The target is a calmodulin-like protein from Enteropneusta, possibly a single domain of a longer sequence. The binder is a nanobody of 126 residues. The structures and the effects on binding described here are all outputs of computation, not laboratory observations. Residues are numbered sequentially along each chain as shown, not by an antibody scheme.

Target sequence: MGCGGSSEPPDERISEQEIYEAFRAMDIDGSGTISAEELREVVKRLGEDLTEDDIQEMVELVDENGDGEIDYGEFVKIMRS

Starting design: QVQLVESGGGPVEAGGSLRLSCAASGRTAGRYKLAWFRQAPGKEREFLSVLYLAGGSTSIADSVKGRFTMSRDPAKITVYLQMNGLKPEDTAVYYCAAANPWRILLGYDSEYFDDWGQGTQVTVSS

This is the structural model for those sequences.
């Protein structure tokens, strides 16, 4: 009676493994959260030309508790939205 | 959901210019990235440019850098694609698309964009 799998995949575009690996890559110092500073470094490494205002807006989009850090649950939520 | 309406396409002579518009509406339209893609007959959709609506940052594909410029109207959620020096190979259906900015960090594949307009045809004659 083992597998309680769903009859449909929850997201065809981004797998759960892909989301997890992205989070790990963005959590540069391994703190378990992504800070605005870490986001800025990721954006810089990708060669994106984002302003500090853009970065702050991205954090505010997902930071529901207002602590300035994005945890894995918040990250999964935005990647699935 | 973001709703997108493109306009401004049409016929144009080689060397000419056009400005495409994309009007965005919907609950989260002001917080999403808007992008331009194009699809020539028999080709895959090609990323052209993306603009963050909050801070106005842009990125543009190397294939059109120097000829195409993306901008916005801060009074409305409207973005533009200014196309100069048009060539027959620019003939395509041009699409506006929207995605949240976090997903775009994975790349600019069309599959990362959730909402799409119906497209506007640009035809460049020689």
């Amino acid at each position: 009676m083992g597998c309680g799998g769903s009859s449909e995949p929850p997201d065809e575009r981004i797998s759960e493994q892909e989301i997890y690996e992205a989070f790990r890559a963005m959590d540069i110092d391994g703190s378990g959260t992504i800070s605005a500073e870490e986001l800025r470094e990721v954006v810089k490494r990708l060669g994106e030309d984002l302003t500090e205002d853009d970065i702050q807006e991205m954090v505010e989009l997902v930071d529901e508790n207002g602590d300035g850090e994005i945890d894995y649950g918040e990250f999964v939520k935005i990647m699935r939205s | 959901q973001v709703q997108l309406v493109e306009s401004g396409g049409g016929p144009v002579e080689a060397g000419g210019s056009l400005r495409l518009s994309c009007a965005a509406s919907g609950r989260t339209a002001g917080r999403y990235k808007l992008a331009w893609f194009r699809q020539a007959p028999g080709k895959e959709r090609e990323f052209l440019s993306v603009l963050y609506l909050a801070g106005g940052s842009t990125s543009i594909a190397d294939s059109v850098k120097g000829r195409f410029t993306m901008s916005r109207d801060p009074a409305k959620i409207t973005v533009y694609l200014q196309m100069n020096g048009l060539k027959p190979e620019d003939t395509a259906v041009y699409y506006c698309a929207a995605a949240n900015p976090w997903r775009i960090l994975l790349g600019y594949d069309s599959e990362y964009f959730d909402d799409w307009g119906q497209g506007t045809q640009v035809t460049v004659s020689s």

In its modelled complex, the starting design places all three CDRs on the target, with CDR3 doing most of the work. W102 fills a greasy pocket formed by the target's M26, L39, M58, V62, I70, F75 and I78, and its side chain also hydrogen-bonds to the backbone of M58. Around it, P101 covers M58 and L61, L105 meets M26 and L46, and L106 lies against I14 and M79. N100 and R103 reach backbone groups near the target's C-terminal end. Further along the loop, Y108 hydrogen-bonds to E48 and D114 forms a salt bridge with R13. CDR1 and CDR2 face an acidic stretch: R31 pairs with E57, while A54, G55 and S57 sit close to D49, D54 and E57. This design is the first baseline.

## Step 1: P101K and F113M

Both substitutions fall in CDR3. P101 rests on the target's M58 and L61, and F113 offers a backbone hydrogen bond to R13. The pair is predicted to be harmful, so the baseline stands. The new side chains cannot be placed reliably, so their contacts remain unknown. A likely factor is that K101 brings a charge to a spot where proline meets two nonpolar side chains.

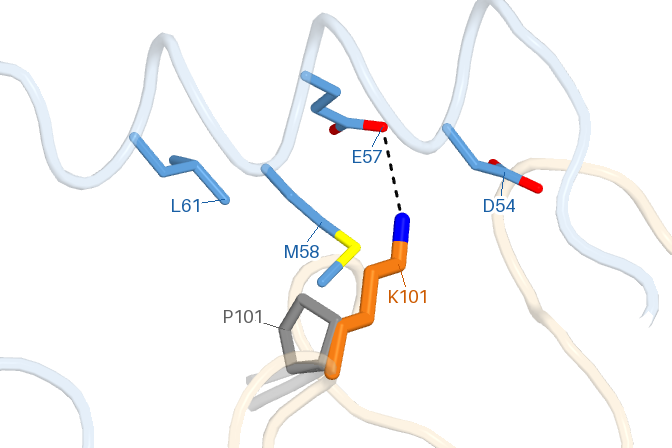
P101K in close-up, with the old side chain in gray, the new one in orange and the target's D54, E57, M58 and L61 in blue. Dashes in these pictures mark polar contacts in a single prediction; the text goes by what most predictions agree on, which may be fewer bonds.

## Step 2: N100Y and Y108V

In the baseline, the N100 side chain hydrogen-bonds to the backbone of the target's I78 and touches that residue, while Y108 hydrogen-bonds to E48. Changing both is predicted to be harmful, and the baseline is kept. No trustworthy placement emerges for either new residue. Y100 lacks asparagine's amide and V108 lacks tyrosine's hydroxyl, so both polar contacts may be lost.

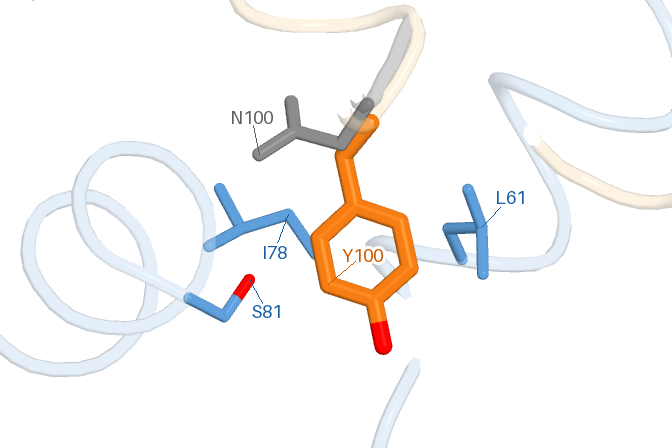
N100Y in close-up, with the target's L61, I78 and S81.

## Step 3: Y52R and W102L

Y52, in CDR2, leans on the target's L50. W102 is the residue buried in the pocket from M26 to I78, with its additional hydrogen bond to the backbone of M58. Together these substitutions are predicted to be strongly harmful; the baseline does not change. The interface can no longer be modelled with confidence. Leucine is smaller than tryptophan and has no aromatic ring, so it probably fills the pocket poorly, though the share due to Y52R is unknown.

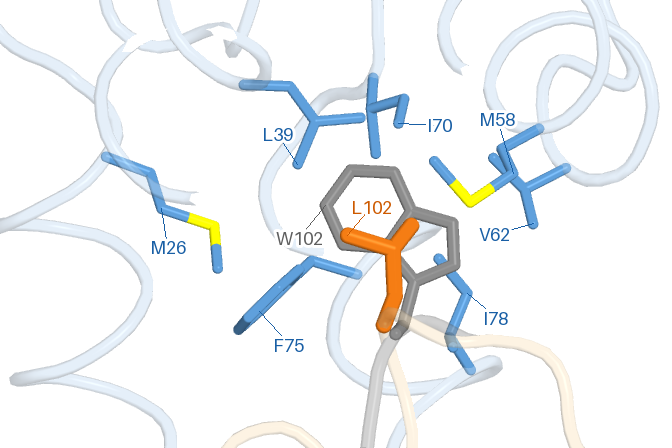
W102L in close-up, with the target's M26, L39, M58, V62, I70, F75 and I78.

## Step 4: L106W and F113D

L106 sits against the target's I14 and M79, and F113 again contributes its backbone hydrogen bond to R13. The prediction for this pair is harmful, leaving the baseline in place. The positions of W106 and D113 are too uncertain to interpret. Tryptophan may simply be too bulky for the space leucine occupies.

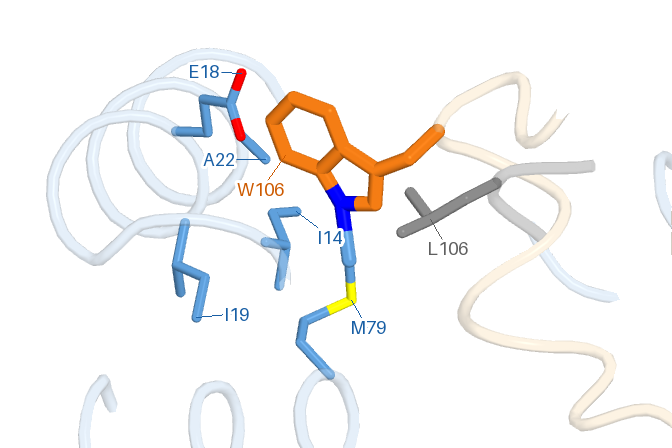
L106W in close-up, with the target's I14, E18, I19, A22 and M79.

## Step 5: G55N and N100F

G55, in CDR2, makes a backbone hydrogen bond to the target's D54; N100 holds the backbone of I78. Replacing both is predicted to be harmful, and the baseline carries on unaltered. The new contacts cannot be read with any assurance. F100, like Y100 before it, lacks the amide of asparagine, which may account for part of the loss.

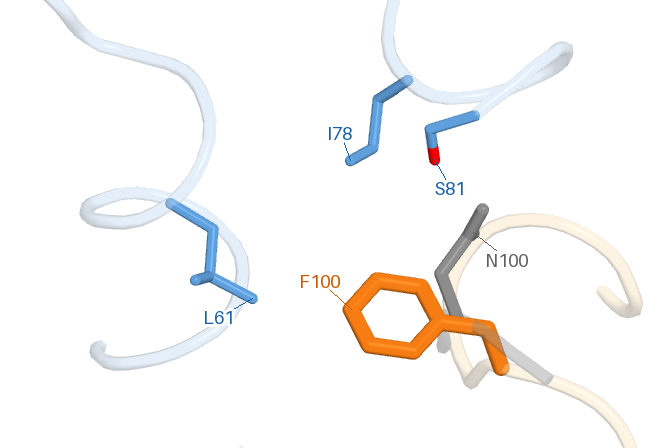
N100F in close-up, with the target's L61, I78 and S81.

## Step 6: Y108W and D114Y

Y108 hydrogen-bonds to the target's E48, and D114 forms a salt bridge with R13. Substituting both is predicted to be strongly helpful, and the double variant becomes the new baseline. W108 only grazes E48, whereas Y114 lies across R13, R80 and S81. N100 also gains a hydrogen bond to the backbone of S81, and L106 reaches E18. The broad aromatic surface of Y114 plausibly makes up for the lost salt bridge, but the two substitutions are not tested apart.

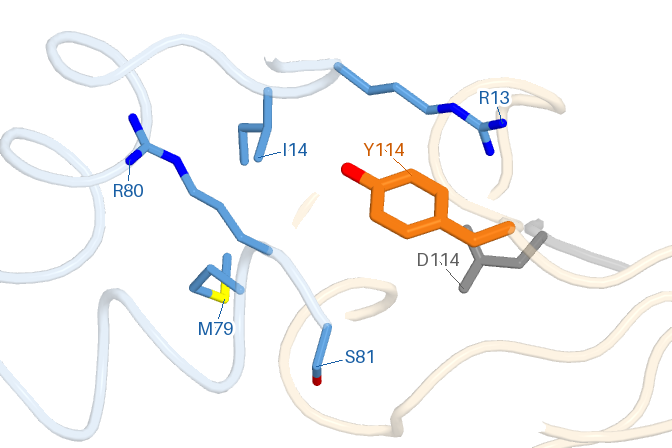
D114Y in close-up, with the target's R13, I14, M79, R80 and S81.

## Step 7: R103Q and Y112F

In the new baseline, the R103 side chain hydrogen-bonds to the backbone of the target's M79 and S81 and also lies against M79. Y112 hydrogen-bonds to E18. The pair is predicted to be strongly harmful, so the baseline is retained. Q103 keeps both hydrogen bonds but not the contact with the M79 side chain, and F112 has no lasting partner. Without a hydroxyl, phenylalanine cannot replace tyrosine's bond to E18, a probable part of the cost.

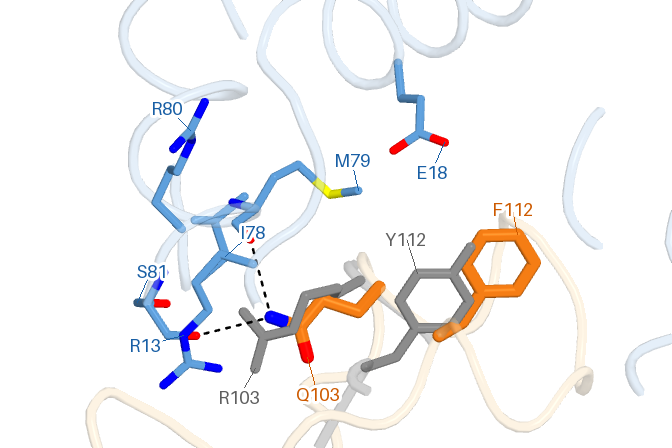
R103Q and Y112F in close-up, with the target's R13, E18, I78, M79, R80 and S81.

## Step 8: W108Y and Y112R

One substitution restores the starting residue at 108, where W108 only skims the target's E48. The other replaces Y112, which hydrogen-bonds to E18. This combination is predicted to be helpful and becomes the baseline. Y108 recovers its hydrogen bond to E48, and R112 forms a salt bridge with E18. L106 moves from I14 and E18 to A22. Opposite charges at 112 and E18 offer a natural explanation, although the gain cannot be divided between the two changes.

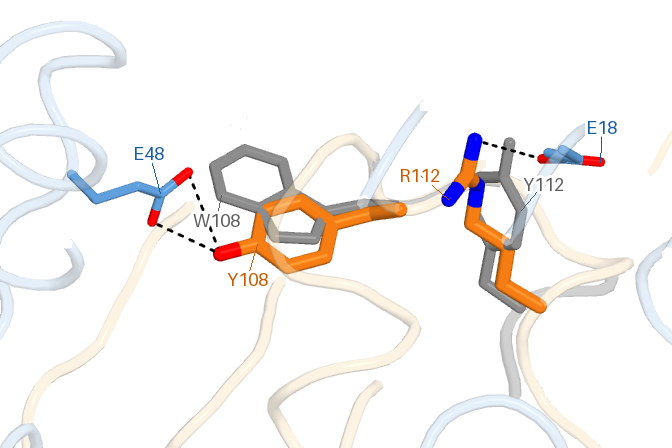
Y112R and W108Y in close-up, with the target's E18 and E48.

## Step 9: T28N, Y32K and A54R

T28 and Y32 lie in CDR1. T28 has no stable contact, and Y32 just reaches the target's S81. A54, in CDR2, rests on E57. As a trio, the substitutions are predicted to be harmful, and the baseline remains as it was. R54 now lies against D53 and E57, but R31 loses its salt bridge with E57. The two arginines may be competing for the same acidic residue.

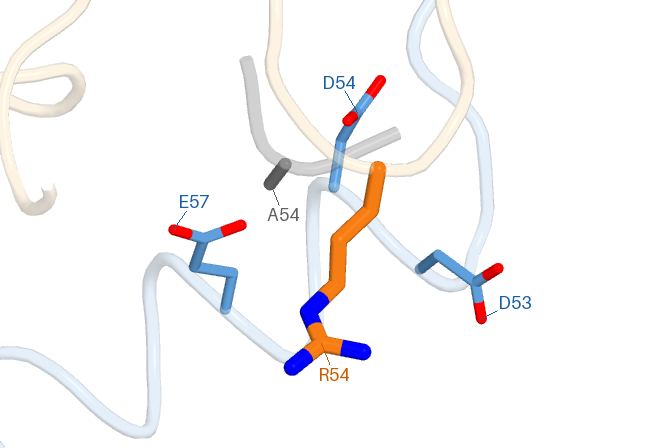
A54R in close-up, with the target's D53, D54 and E57.

## Step 10: T28N and A54R

Here Y32 is left alone, and only T28, without a stable contact, and A54, resting on the target's E57, are replaced. The result is predicted to be strongly harmful; the baseline holds. Yet R54 does form a salt bridge with E57, and N28 touches nothing consistently. The contacts do not explain this outcome.

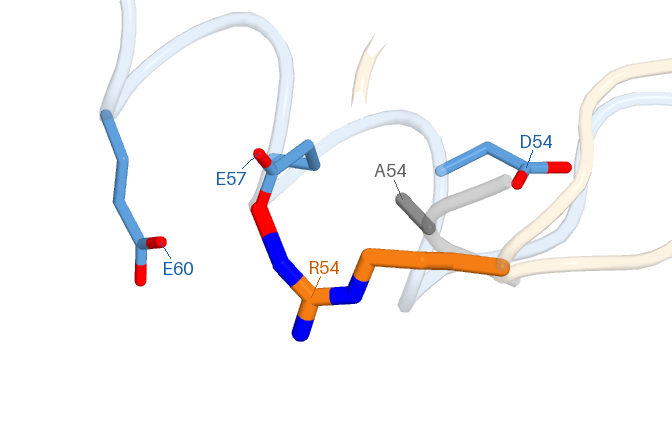
A54R in close-up, with the target's D54, E57 and E60.

## Step 11: R103G and L105F

R103 lies along the target's M79 and hydrogen-bonds to the backbone of S81, while L105 sits between M26 and L46. Changing both is predicted to be harmful, so neither is carried forward. F105 reaches more nonpolar residues, adding L39, V42 and V43, but G103 has no steady contact and the whole binding pose shifts. Glycine has no side chain with which to replace arginine's contacts, which may outweigh the extra greasy surface.

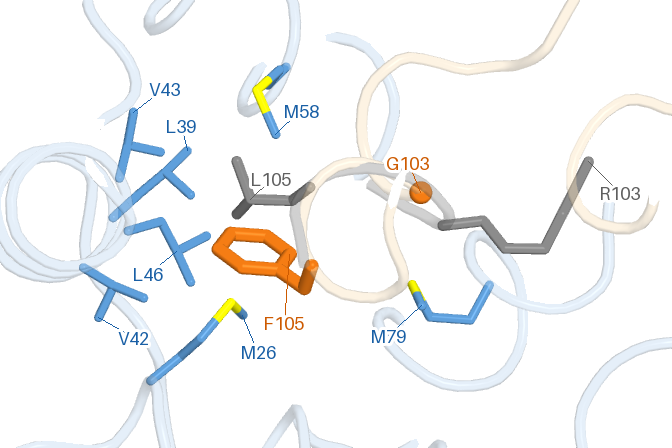
L105F and R103G in close-up, with the target's M26, L39, V42, V43, L46, M58 and M79.

## Step 12: T28N, A54R and I104L

The pair from Step 10 returns with a third substitution, I104L in CDR3. In the baseline, A54 rests on the target's E57, and neither T28 nor I104 has a stable partner. The trio is predicted to be helpful and is adopted as the baseline. R54 again forms a salt bridge with E57, N28 grazes L61, and Y114 extends onto R80. Only I104L separates this variant from the one in Step 10, so it tips the prediction in this setting, but L104 makes no steady contact that would show how.

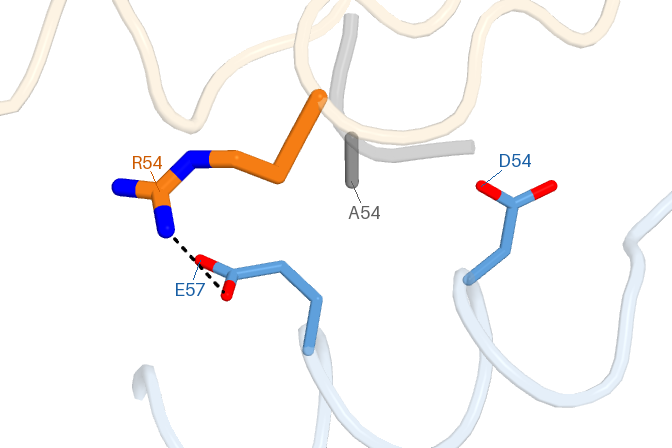
A54R in close-up, with the target's D54 and E57.

## Step 13: R54Y, N100L and W102L

R54 forms its salt bridge with the target's E57, N100 hydrogen-bonds to the backbone of I78 and S81, and W102 occupies the greasy pocket. Replacing all three is predicted to be strongly harmful, and the baseline is unchanged. None of the new residues can be positioned dependably. The trio removes a charge, an amide and a large aromatic ring, each suited to its surroundings, but their separate costs are unknown.

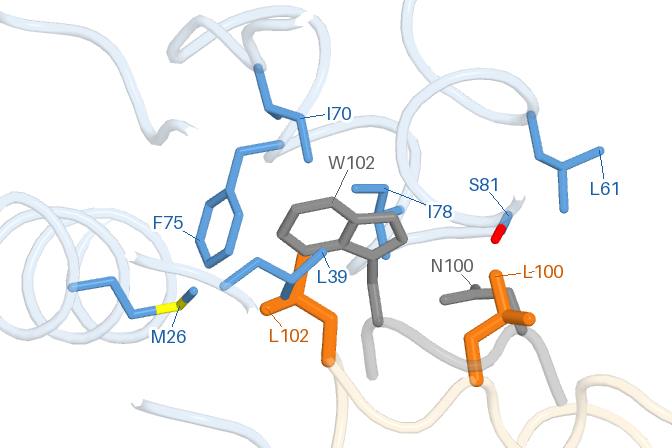
W102L and N100L in close-up, with the target's M26, L39, L61, I70, F75, I78 and S81.

## Step 14: Y32L, Y108D and R112L

Y32 brushes the target's L61 and S81, Y108 hydrogen-bonds to E48, and R112 pairs with E18. These three substitutions are predicted to be strongly harmful, so the baseline stays put. All three new side chains lack steady contacts. Two of the changes run against local charge: D108 would bring a negative group towards E48, and L112 cannot pair with E18.

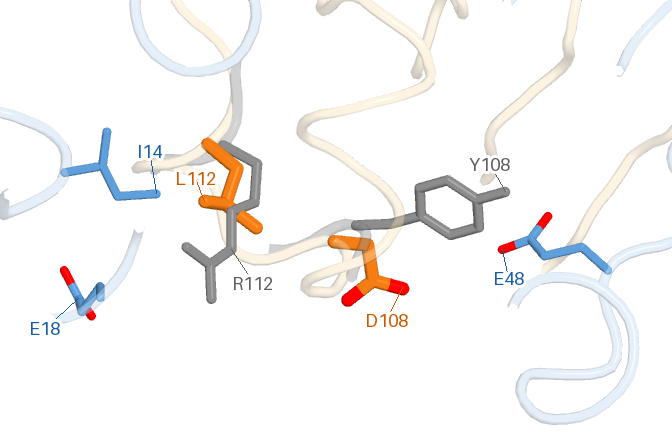
R112L and Y108D in close-up, with the target's I14, E18 and E48.

## Step 15: Y52F, T58S and R103L

Y52 touches the target's D54 and M58, T58 has no stable contact, and R103 combines hydrogen bonds to the backbone of M79 and S81 with contact along M79. The set is predicted to be strongly harmful and is not carried forward. F52 keeps its neighbors and adds E57, while L103 touches I14 and M79. Being nonpolar, L103 cannot supply arginine's hydrogen bonds, which is the clearest loss.

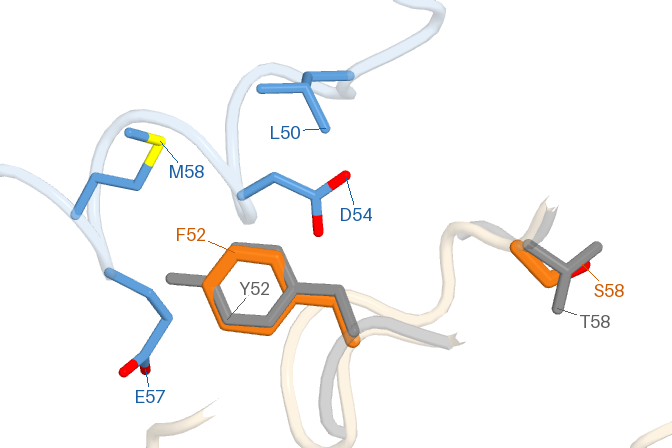
Y52F and T58S in close-up, with the target's L50, D54, E57 and M58.

## Step 16: K33A and Y52H

K33, in CDR1, forms a salt bridge with the target's E48, and Y52 touches D54 and M58. Changing both is predicted to be helpful, and the result is the new baseline. A33 has no steady contact, while H52 sits against L50 and D54. Nearby, R31 gains contact with E57 and a hydrogen bond to the backbone of E60, and Y32 settles on L61. These gains may repay the lost salt bridge, but which substitution brings them is unresolved.

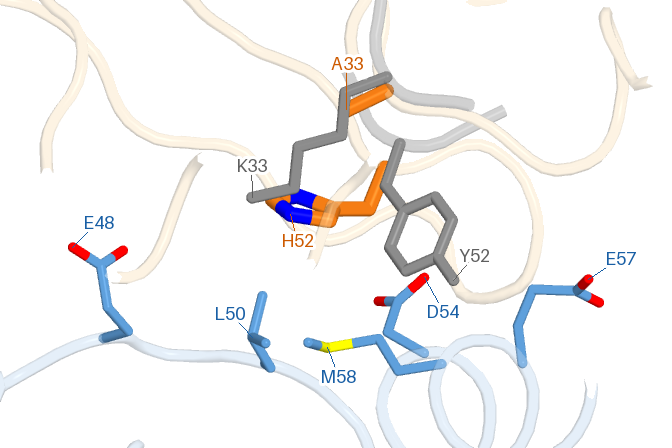
Y52H and K33A in close-up, with the target's E48, L50, D54, E57 and M58.

## Step 17: G55K and N100V

G55 gives its backbone hydrogen bond to the target's D54, and N100 hydrogen-bonds to the backbone of I78. The double change is predicted to be strongly harmful, leaving the baseline intact. K55 has only glancing contact with D53, D54 and E57, despite its opposite charge. V100 touches I78 and S81 but, lacking an amide, cannot restore the hydrogen bond. The pose also shifts, and R31 and Y32 lose contacts.

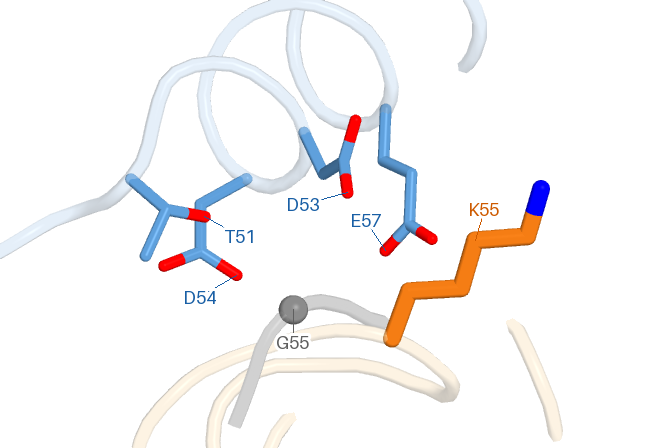
G55K in close-up, with the target's T51, D53, D54 and E57.

## Step 18: R31L and R103E

R31 lies over the target's E57 and L61, forms a salt bridge with E57 and hydrogen-bonds to the backbone of E60. R103 keeps its place along M79, bonded to the backbone of M79 and S81. Substituting both is predicted to be strongly harmful, and the baseline persists. L31 still covers E57 and L61, and E103 still touches M79, but the salt bridge and the hydrogen bonds are gone. Leucine's lack of charge plausibly contributes.

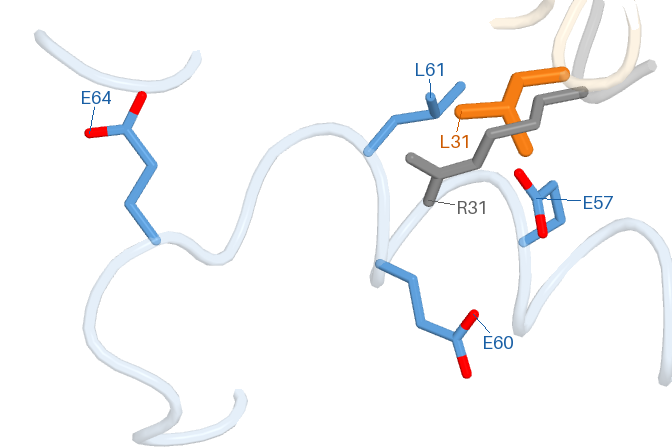
R31L in close-up, with the target's E57, E60, L61 and E64.

## Step 19: R31I and R54S

R31 has the same contacts as in the previous step, and R54 pairs with the target's E57 and E60 while lying against D53 and E57. Their joint replacement is predicted to be strongly harmful, so the baseline is kept. I31 touches only L61; S54 hydrogen-bonds to D54 and meets E57. Two positive charges facing acidic residues are lost together, a reasonable explanation for the size of the effect.

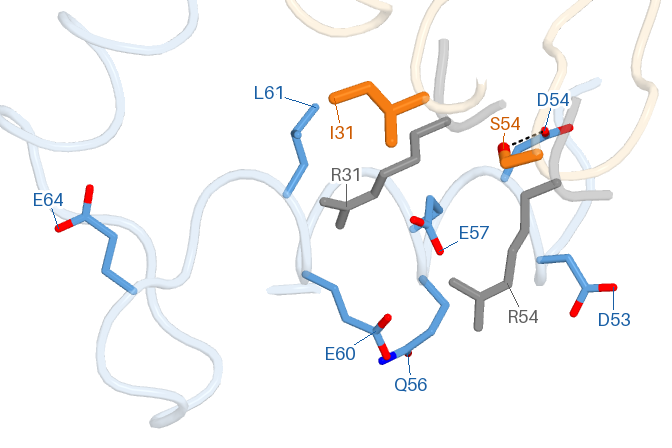
R54S and R31I in close-up, with the target's D53, D54, Q56, E57, E60, L61 and E64.

## What this target wants from a binder

The best design overall is the one adopted in Step 16. It differs from the start by T28N, K33A, Y52H, A54R, I104L, Y112R and D114Y, and its predicted binding is far better.

Final design: QVQLVESGGGPVEAGGSLRLSCAASGRNAGRYALAWFRQAPGKEREFLSVLHLRGGSTSIADSVKGRFTMSRDPAKITVYLQMNGLKPEDTAVYYCAAANPWRLLLGYDSERFYDWGQGTQVTVSS

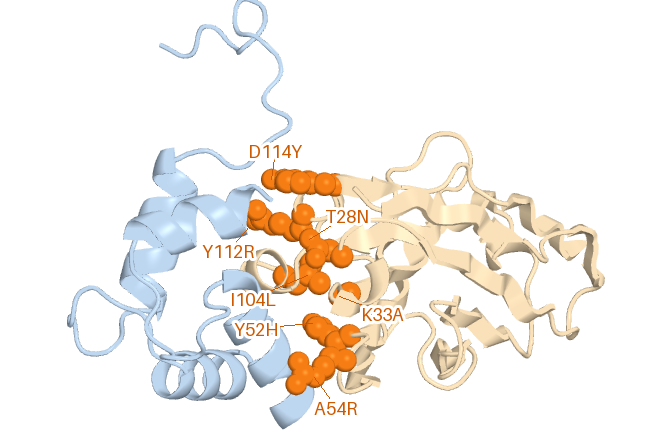
The whole final complex, with the target in pale blue, the binder in pale orange and the side chains that differ from the start as orange spheres.

The predictions favor a large aromatic residue in the target's greasy pocket. W102 fills this role, and both variants with leucine there are strongly harmful, though each carries other substitutions. Beside it, P101 and L105 suit nonpolar surroundings; the evidence against K101 and F105 is likewise shared with partners.

At the acidic helix, the predictions favor arginine at 31, facing E57 and E60. Arginine at 54 also belongs to the best design, but its benefit depends on context: with T28N alone it is strongly harmful, and adding I104L reverses the verdict. A new salt bridge is therefore no guarantee. G55 is best left as glycine, since both asparagine and lysine appear in harmful pairs.

Near the target's C-terminal end, N100 and R103 are favored for side chains that hydrogen-bond to backbone groups. Every replacement tried at either position belongs to a harmful variant. Y114 adds aromatic contact with R13, R80 and S81.

Two further acidic residues call for different partners. E18 favors a positive charge, as with R112, while nonpolar residues at 112 fare badly. E48 appears to suit the hydroxyl of Y108; valine and aspartate there accompany losses, though tryptophan appears in one helpful pair.

Overall, the predictions advise against shrinking the central aromatic residue, placing nonpolar side chains where arginine meets acid, or giving up hydrogen bonds to the target's backbone. Because most substitutions are tested in company, these remain preferences rather than proven rules.